Mutating a nanobody against ribosomal protein bL21

The target was large ribosomal subunit protein bL21: MYVIVEINGQQFKAEQGKKLFVHHIQNAESGAVVEFDKVLLVDNNGEVTVGVPTVEGAKVVCEVLSPLVKGDKVLVFHKKRRKGYRKLNGHRQQFTEVSIKEVIA

The starting nanobody, numbered sequentially along its chain, was: QVKLQESGGGLVQPGESLTLSCAVSVRGLEILRLGWYRQAPGKQREMVASIDKDGIKLYLDSVKGRFTVSRDNTKNTVKLQMNSLKPEDTAIYYCNAELEDYDDYDDYWGQGTQVTVSS

This is the structural model for those sequences.
Amino acid sequence: MYVIVEINGQQFKAEQGKKLFVHHIQNAESGAVVEFDKVLLVDNNGEVTVGVPTVEGAKVVCEVLSPLVKGDKVLVFHKKRRKGYRKLNGHRQQFTEVSIKEVIA
Amino acid sequence: QVKLQESGGGLVQPGESLTLSCAVSVRGLEILRLGWYRQAPGKQREMVASIDKDGIKLYLDSVKGRFTVSRDNTKNTVKLQMNSLKPEDTAIYYCNAELEDYDDYDDYWGQGTQVTVSS
Repeated sequence: MYVIVEINGQQFKAEQGKKLFVHHIQNAESGAVVEFDKVLLVDNNGEVTVGVPTVEGAKVVCEVLSPLVKGDKVLVFHKKRRKGYRKLNGHRQQFTEVSIKEVIA
Repeated sequence: QVKLQESGGGLVQPGESLTLSCAVSVRGLEILRLGWYRQAPGKQREMVASIDKDGIKLYLDSVKGRFTVSRDNTKNTVKLQMNSLKPEDTAIYYCNAELEDYDDYDDYWGQGTQVTVSS
């Protein structure tokens, strides 16, 4: 069984025992539990349920493995302006690595 | 300017339930994350549960399956349903809001509400 879950505007295939790299989740520590409930589709061995827009009661339960994993460096305009100056910084994409512990459908 | 008001704390027996509620008064700022922290005597404050603007829920592993966080974006209210309470859950529970400020992201805190689970 797998589901399609929407996380921060991106769609992921989620199966129990697999890992995901999602956009950084602030305040997540290793061992914390993360729930994603925007399940768009459930495929139970060919029996497909399609959400309208989501499948009610379905969710993906994950454990945080690595709270922060950095990707390739990108340029980011920093929003903070203490002195009225716009700040341009180099920035690497930030991810949280999670293990899918349970898919509830 | 920004006000957080907790309610729903109290004294209960083990195995009982409580619902904490927090009303967030804010004008002109986007609420990025709402959540609950707790602090027991002699311990550091710890995150218990939170929910962000996209509905992603985060839980402390020791409360998973017992506590449920929910948010009503139209009322700027966050709730914590606490089931199967244990003496170890005894703490002051604080509402927390992470807001987008025009200069920065700032955390705002309520005054706390006492939850006591008698042993």

All structures and binding outcomes here were predicted by computer, not measured.

The first candidate changed the binder's isoleucine 56 to serine and aspartate 103 to glutamate, and was predicted to bind far worse. Ile56, in CDR2, had rested against the target's Phe36, whereas Asp103, in CDR3, had no lasting contact. The mutant could not be placed reliably on the target. Losing a hydrophobic partner for the phenyl ring seemed the likelier cause, though the mutations were not separated.

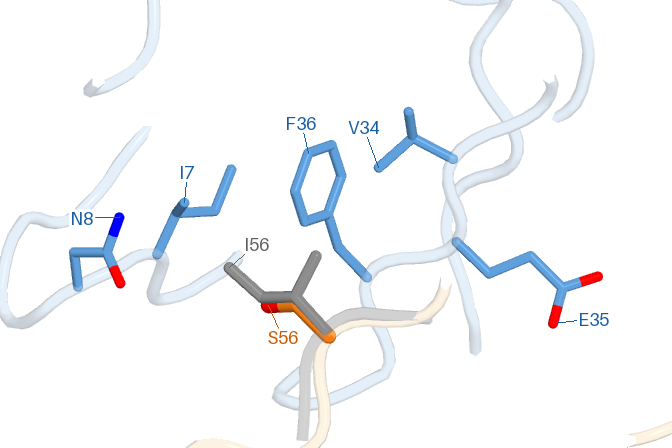
Isoleucine 56 to serine, overlaid on the earlier pose near target Ile7, Val34 and Phe36, with the old side chain gray, the new one orange and target residues blue. In every panel, a dashed line is a polar contact in that particular model; the text follows the consensus of the predictions, so the two can differ.

Mutating aspartate 104 to histidine left predicted binding essentially unchanged. Neither side chain engaged the target consistently from this CDR3 position, and the mutation was not kept.

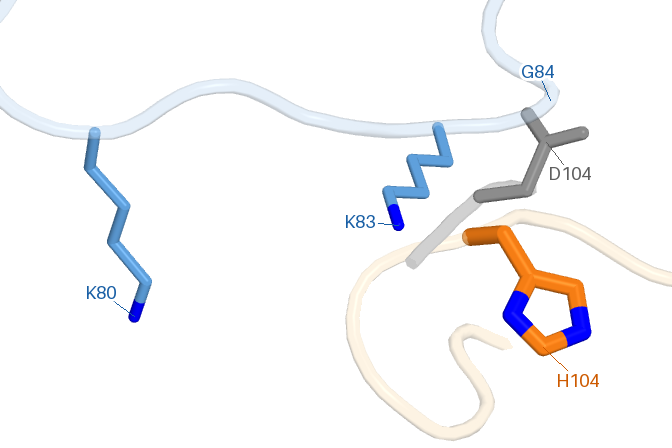
Aspartate 104 to histidine, with target Lys80, Lys83 and Gly84.

Arginine 33 to histidine, together with leucine 58 to methionine, was expected to hurt badly. Arg33, in CDR1, had only grazed the target loop from Ile25 to Asn27, while Leu58, in CDR2, had lain against the target's Asn27 and Ala28. No convincing complex emerged, and either change beside this loop could have been responsible.

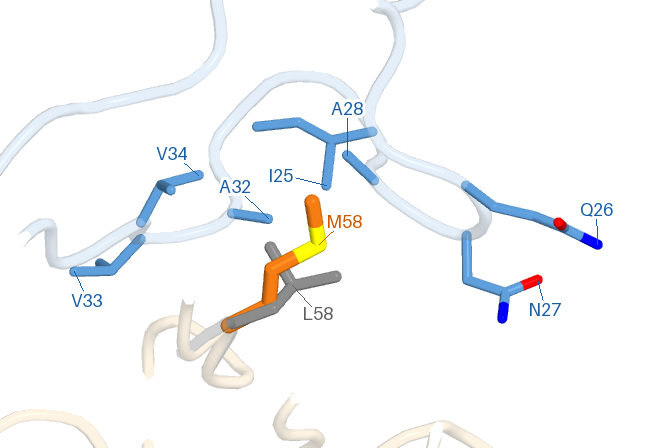
Leucine 58 to methionine, overlaid on the earlier pose near target Asn27 and Ala28.

Arginine 33 to leucine, made alone, was predicted to diminish binding sharply. The light touch on target residues Ile25 to Asn27 gave way to an uncertain placement of the whole nanobody. Arginine's charge or reach may have mattered, but such faint contacts did not explain so large a loss.

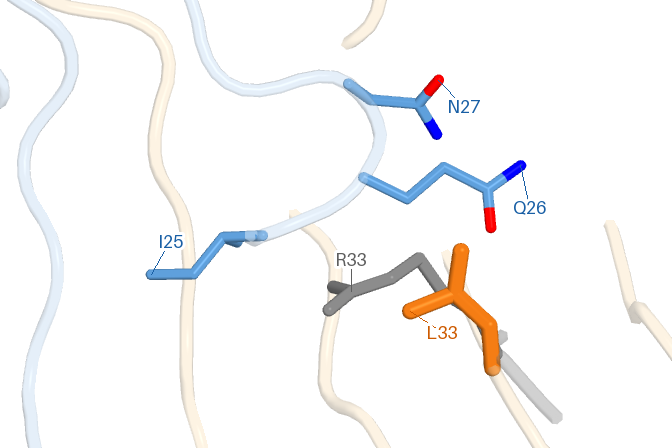
Arginine 33 to leucine, with target Ile25, Gln26 and Asn27.

A candidate combining isoleucine 56 to asparagine with tyrosine 59 to tryptophan was expected to be a much weaker binder. Tyr59, in CDR2, had formed a main-chain hydrogen bond with the target's Val33 and leaned on its Glu35. The mutant had no well-defined binding mode. A polar amide beside target Phe36, a bulkier ring beside the paired backbones, or both could have unsettled it.

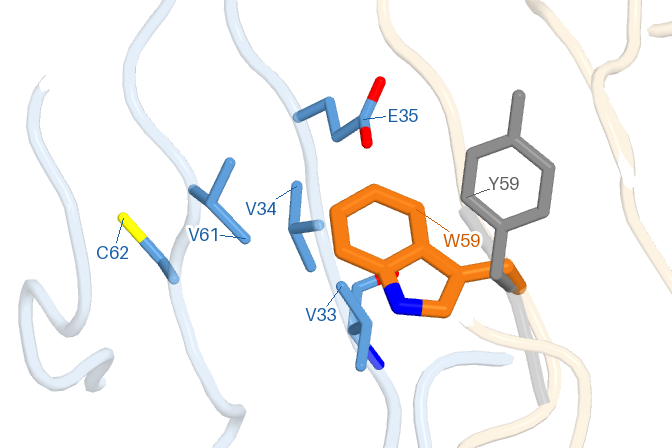
Tyrosine 59 to tryptophan, superimposed on the earlier pose beside target Val33, Val34 and Glu35.

With tyrosine 59 to leucine and aspartate 103 to glutamate, predicted binding was reduced. Leu59 kept the backbone bond to target Val33 and packed against both that residue and Glu35, while Glu103 just brushed target Arg86. No lost contact accounted for the decline. A flat ring may have suited position 59 better, but the glutamate could have contributed.

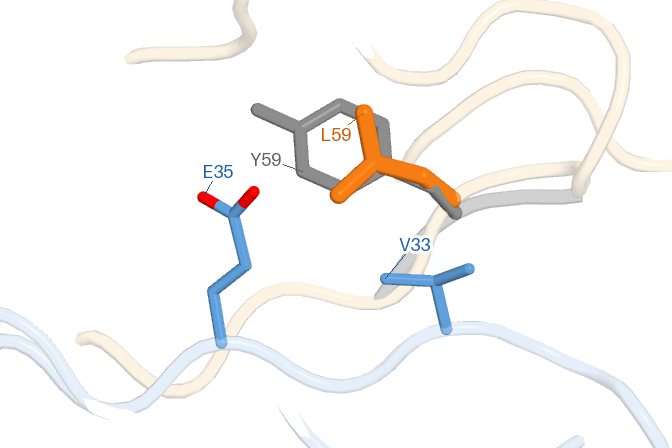
Tyrosine 59 to leucine, with target Val33 and Glu35.

Changing aspartate 103 to threonine made no appreciable difference to predicted binding. Neither residue held a contact with the target. This tolerance pointed toward positions 56 and 59 in the earlier pairs, although threonine could not speak for glutamate. The starting nanobody remained the best design so far.

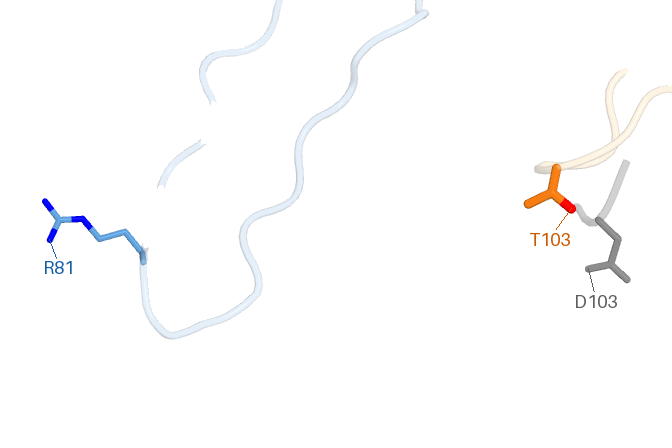
Aspartate 103 to threonine, with target Arg81.

Arginine 33 to glutamate and tyrosine 105 to glutamate together greatly reduced predicted binding. Tyr105, in CDR3, had made no persistent contact, and Arg33 had skimmed the target loop around Gln26. The mutant found no dependable orientation. Given the result with leucine at 33, losing the arginine was plausibly enough, even without the charge reversal.

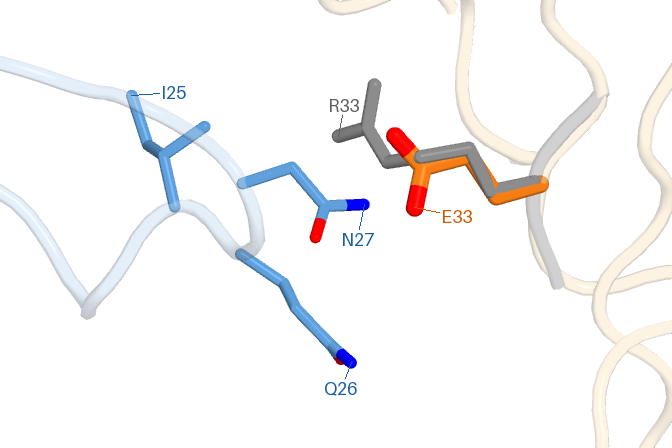
Arginine 33 to glutamate, overlaid on the earlier pose near target Ile25, Gln26 and Asn27.

Lysine 57 to arginine was predicted to boost binding. This CDR2 residue kept its main-chain hydrogen bond with target Glu35 and gained a salt bridge to target Asp37. Both side chains are positive, so the benefit probably came from arginine's longer reach and its guanidinium group, which pairs well with a carboxylate. This candidate became the best design so far.

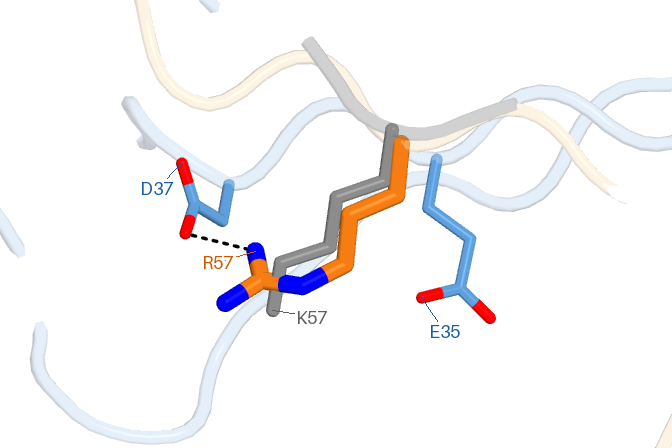
Lysine 57 to arginine, with target Glu35 and Asp37.

On that background, glutamate 30 to proline with tyrosine 105 to serine was expected to help. Neither position had a stable contact before or after, so the interface offered no explanation. Proline might have stiffened CDR1, but neither mutation was tested alone. Both were carried forward with Arg57.

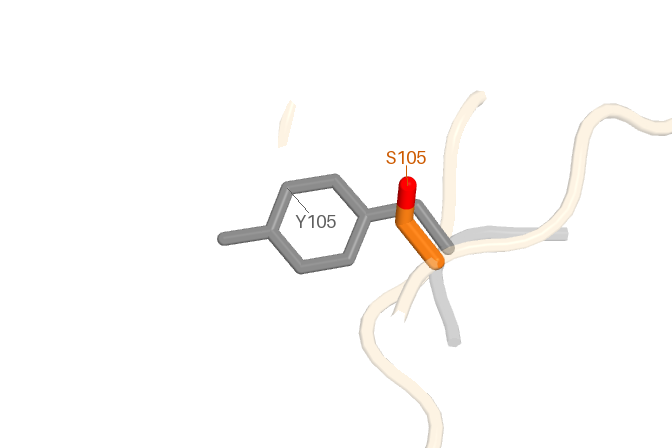
Tyrosine 105 to serine, with no target residue close enough to be drawn.

The candidate changing aspartate 101 to glutamate was predicted to bind about as well as the best design so far. This CDR3 position stayed uninvolved with either acid. Elsewhere, the binder's Asp61 settled against target Gly31 without evident benefit, and the mutation was dropped.

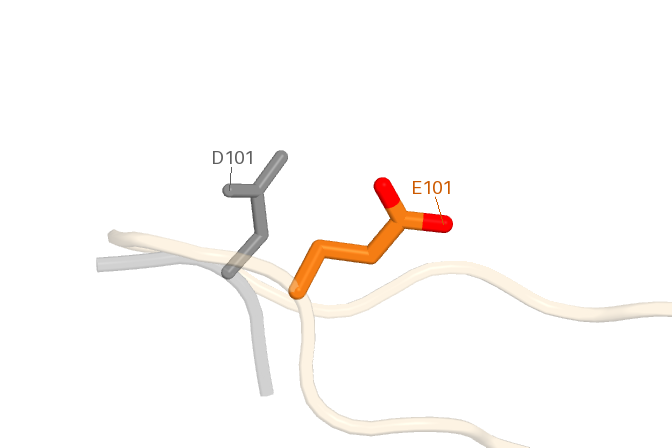
Aspartate 101 to glutamate, with no target residue near enough to show.

Arginine 33 to lysine plus isoleucine 56 to leucine gave a candidate expected to bind much worse. Arg33 had been lightly touching target Asn27, and Ile56 had still met target Phe36. Although charge and hydrophobicity were preserved, the complex was no longer modelled with confidence. That suggested exact shape mattered at one or both positions.

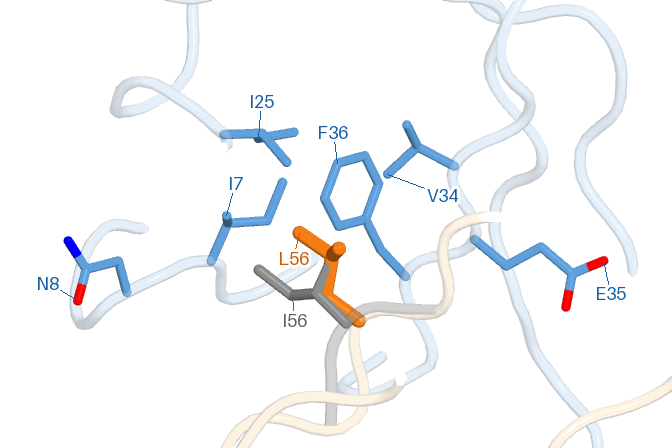
Isoleucine 56 to leucine, with target Ile7, Val34 and Phe36.

On its own, isoleucine 56 to histidine was expected to hurt severely. Where isoleucine had packed against target Phe36, histidine yielded no trustworthy arrangement. Its flat, polar ring was presumably a poor substitute for a branched hydrocarbon. A need for both isoleucine's hydrophobicity and its shape would also fit the serine, asparagine and leucine candidates.

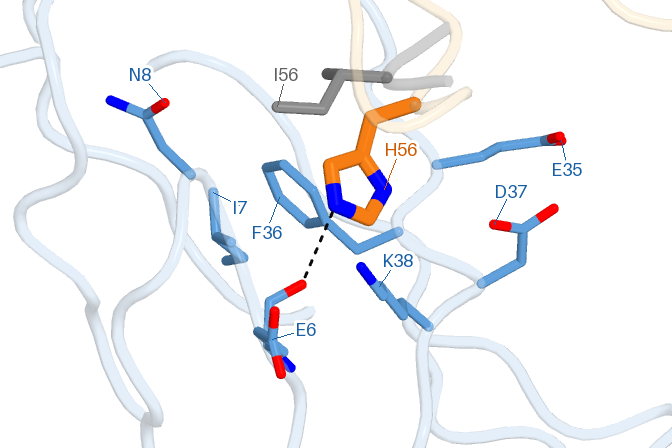
Isoleucine 56 to histidine, with target Ile7, Asn8 and Phe36.

Predicted binding was also steeply reduced by leucine 58 to aspartate. Leu58 had been sitting against target Ala28, and the mutant lacked a settled position on the target. A carboxylate is costly to strip of water, and an alanine methyl group offers it nothing in return, which probably explained the loss.

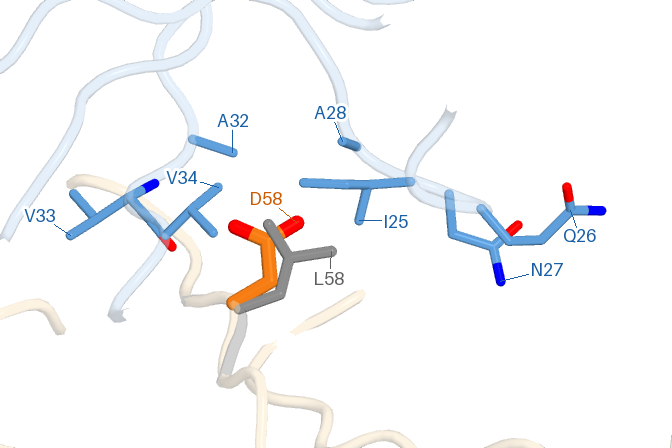
Leucine 58 to aspartate, superimposed on the earlier pose near target Asn27, Ala28 and Val34.

Pairing aspartate 54 to tyrosine with leucine 58 to phenylalanine was predicted to diminish binding greatly. Asp54, in CDR2, had made glancing contact with the target's Asn8 and Lys38, while Leu58 had met its Ala28. No reliable complex resulted. Crowding by either ring, or removal of an acid near target Lys38, could have been the cause.

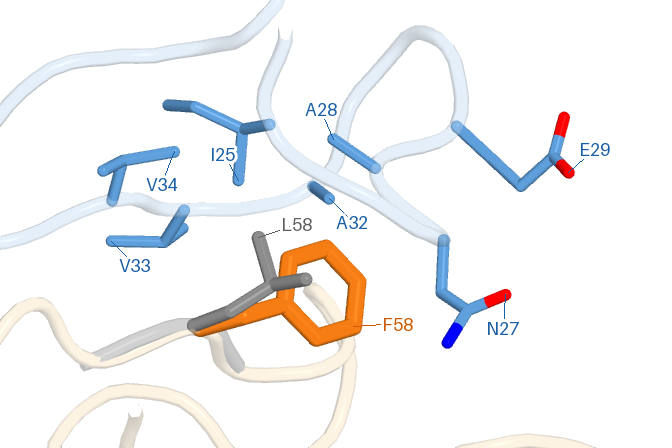
Leucine 58 to phenylalanine, overlaid on the earlier pose near target Ala28, Ala32 and Val34.

With glycine 55 to arginine and leucine 99 to isoleucine, the nanobody was expected to be a stronger binder. Gly55, in CDR2, had scarcely reached the target's Glu35 and Asp37. Arg55 lay along the target's Asp37 and Lys38 and formed a salt bridge to the aspartate, while the binder's Asp54 gained one to the lysine. Position 99, in CDR3, had no regular contact either way. The new charge pairs made Arg55 the likelier contributor, though it was not tested alone, and both mutations were kept.

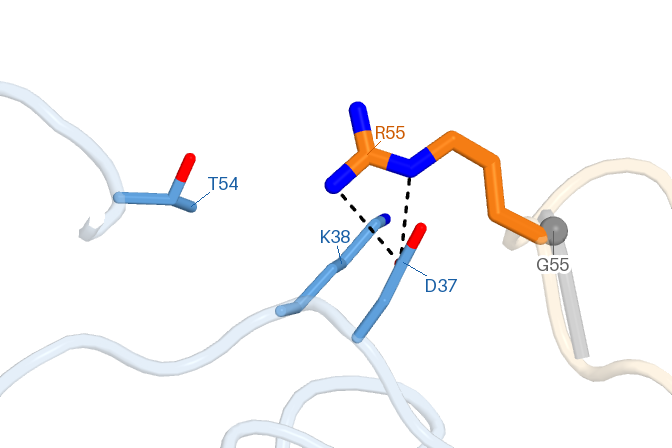
Glycine 55 to arginine, with target Asp37, Lys38 and Thr54.

That candidate was the best overall and was predicted to bind far better than the start. It carried Pro30, Arg55, Arg57, Ile99 and Ser105: QVKLQESGGGLVQPGESLTLSCAVSVRGLPILRLGWYRQAPGKQREMVASIDKDRIRLYLDSVKGRFTVSRDNTKNTVKLQMNSLKPEDTAIYYCNAEIEDYDDSDDYWGQGTQVTVSS

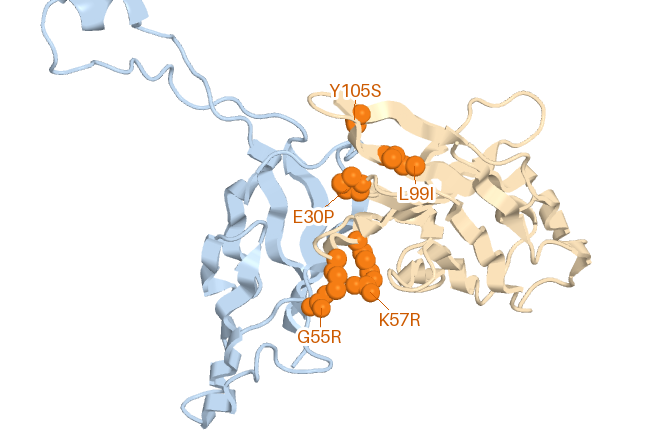
The whole final complex, with the target pale blue, the binder pale orange and side chains that differ from the start as orange spheres.

The predictions favored a binder that ran CDR2 along the target strand from Val33 to Phe36. Backbone hydrogen bonds joined binder Arg57 to target Glu35 and binder Tyr59 to target Val33. The preferred side chains were isoleucine at 56 against target Phe36, leucine at 58 against target Asn27 and Ala28, and probably tyrosine at 59 against target Glu35. From the framework, Tyr37 hydrogen-bonded to target Asn27 and Lys64 rested on target Val33.

Beside that core, the predictions rewarded complementary charge: arginine at 57, and probably at 55, for target Asp37, and aspartate at 54 for target Lys38. They disfavored polar residues at 56 or 58 and every candidate that replaced Arg33, however marginal its contacts looked. Even conservative swaps at those three positions appeared risky, though they were only tried in pairs, while single mutations in CDR3 left predicted binding about the same.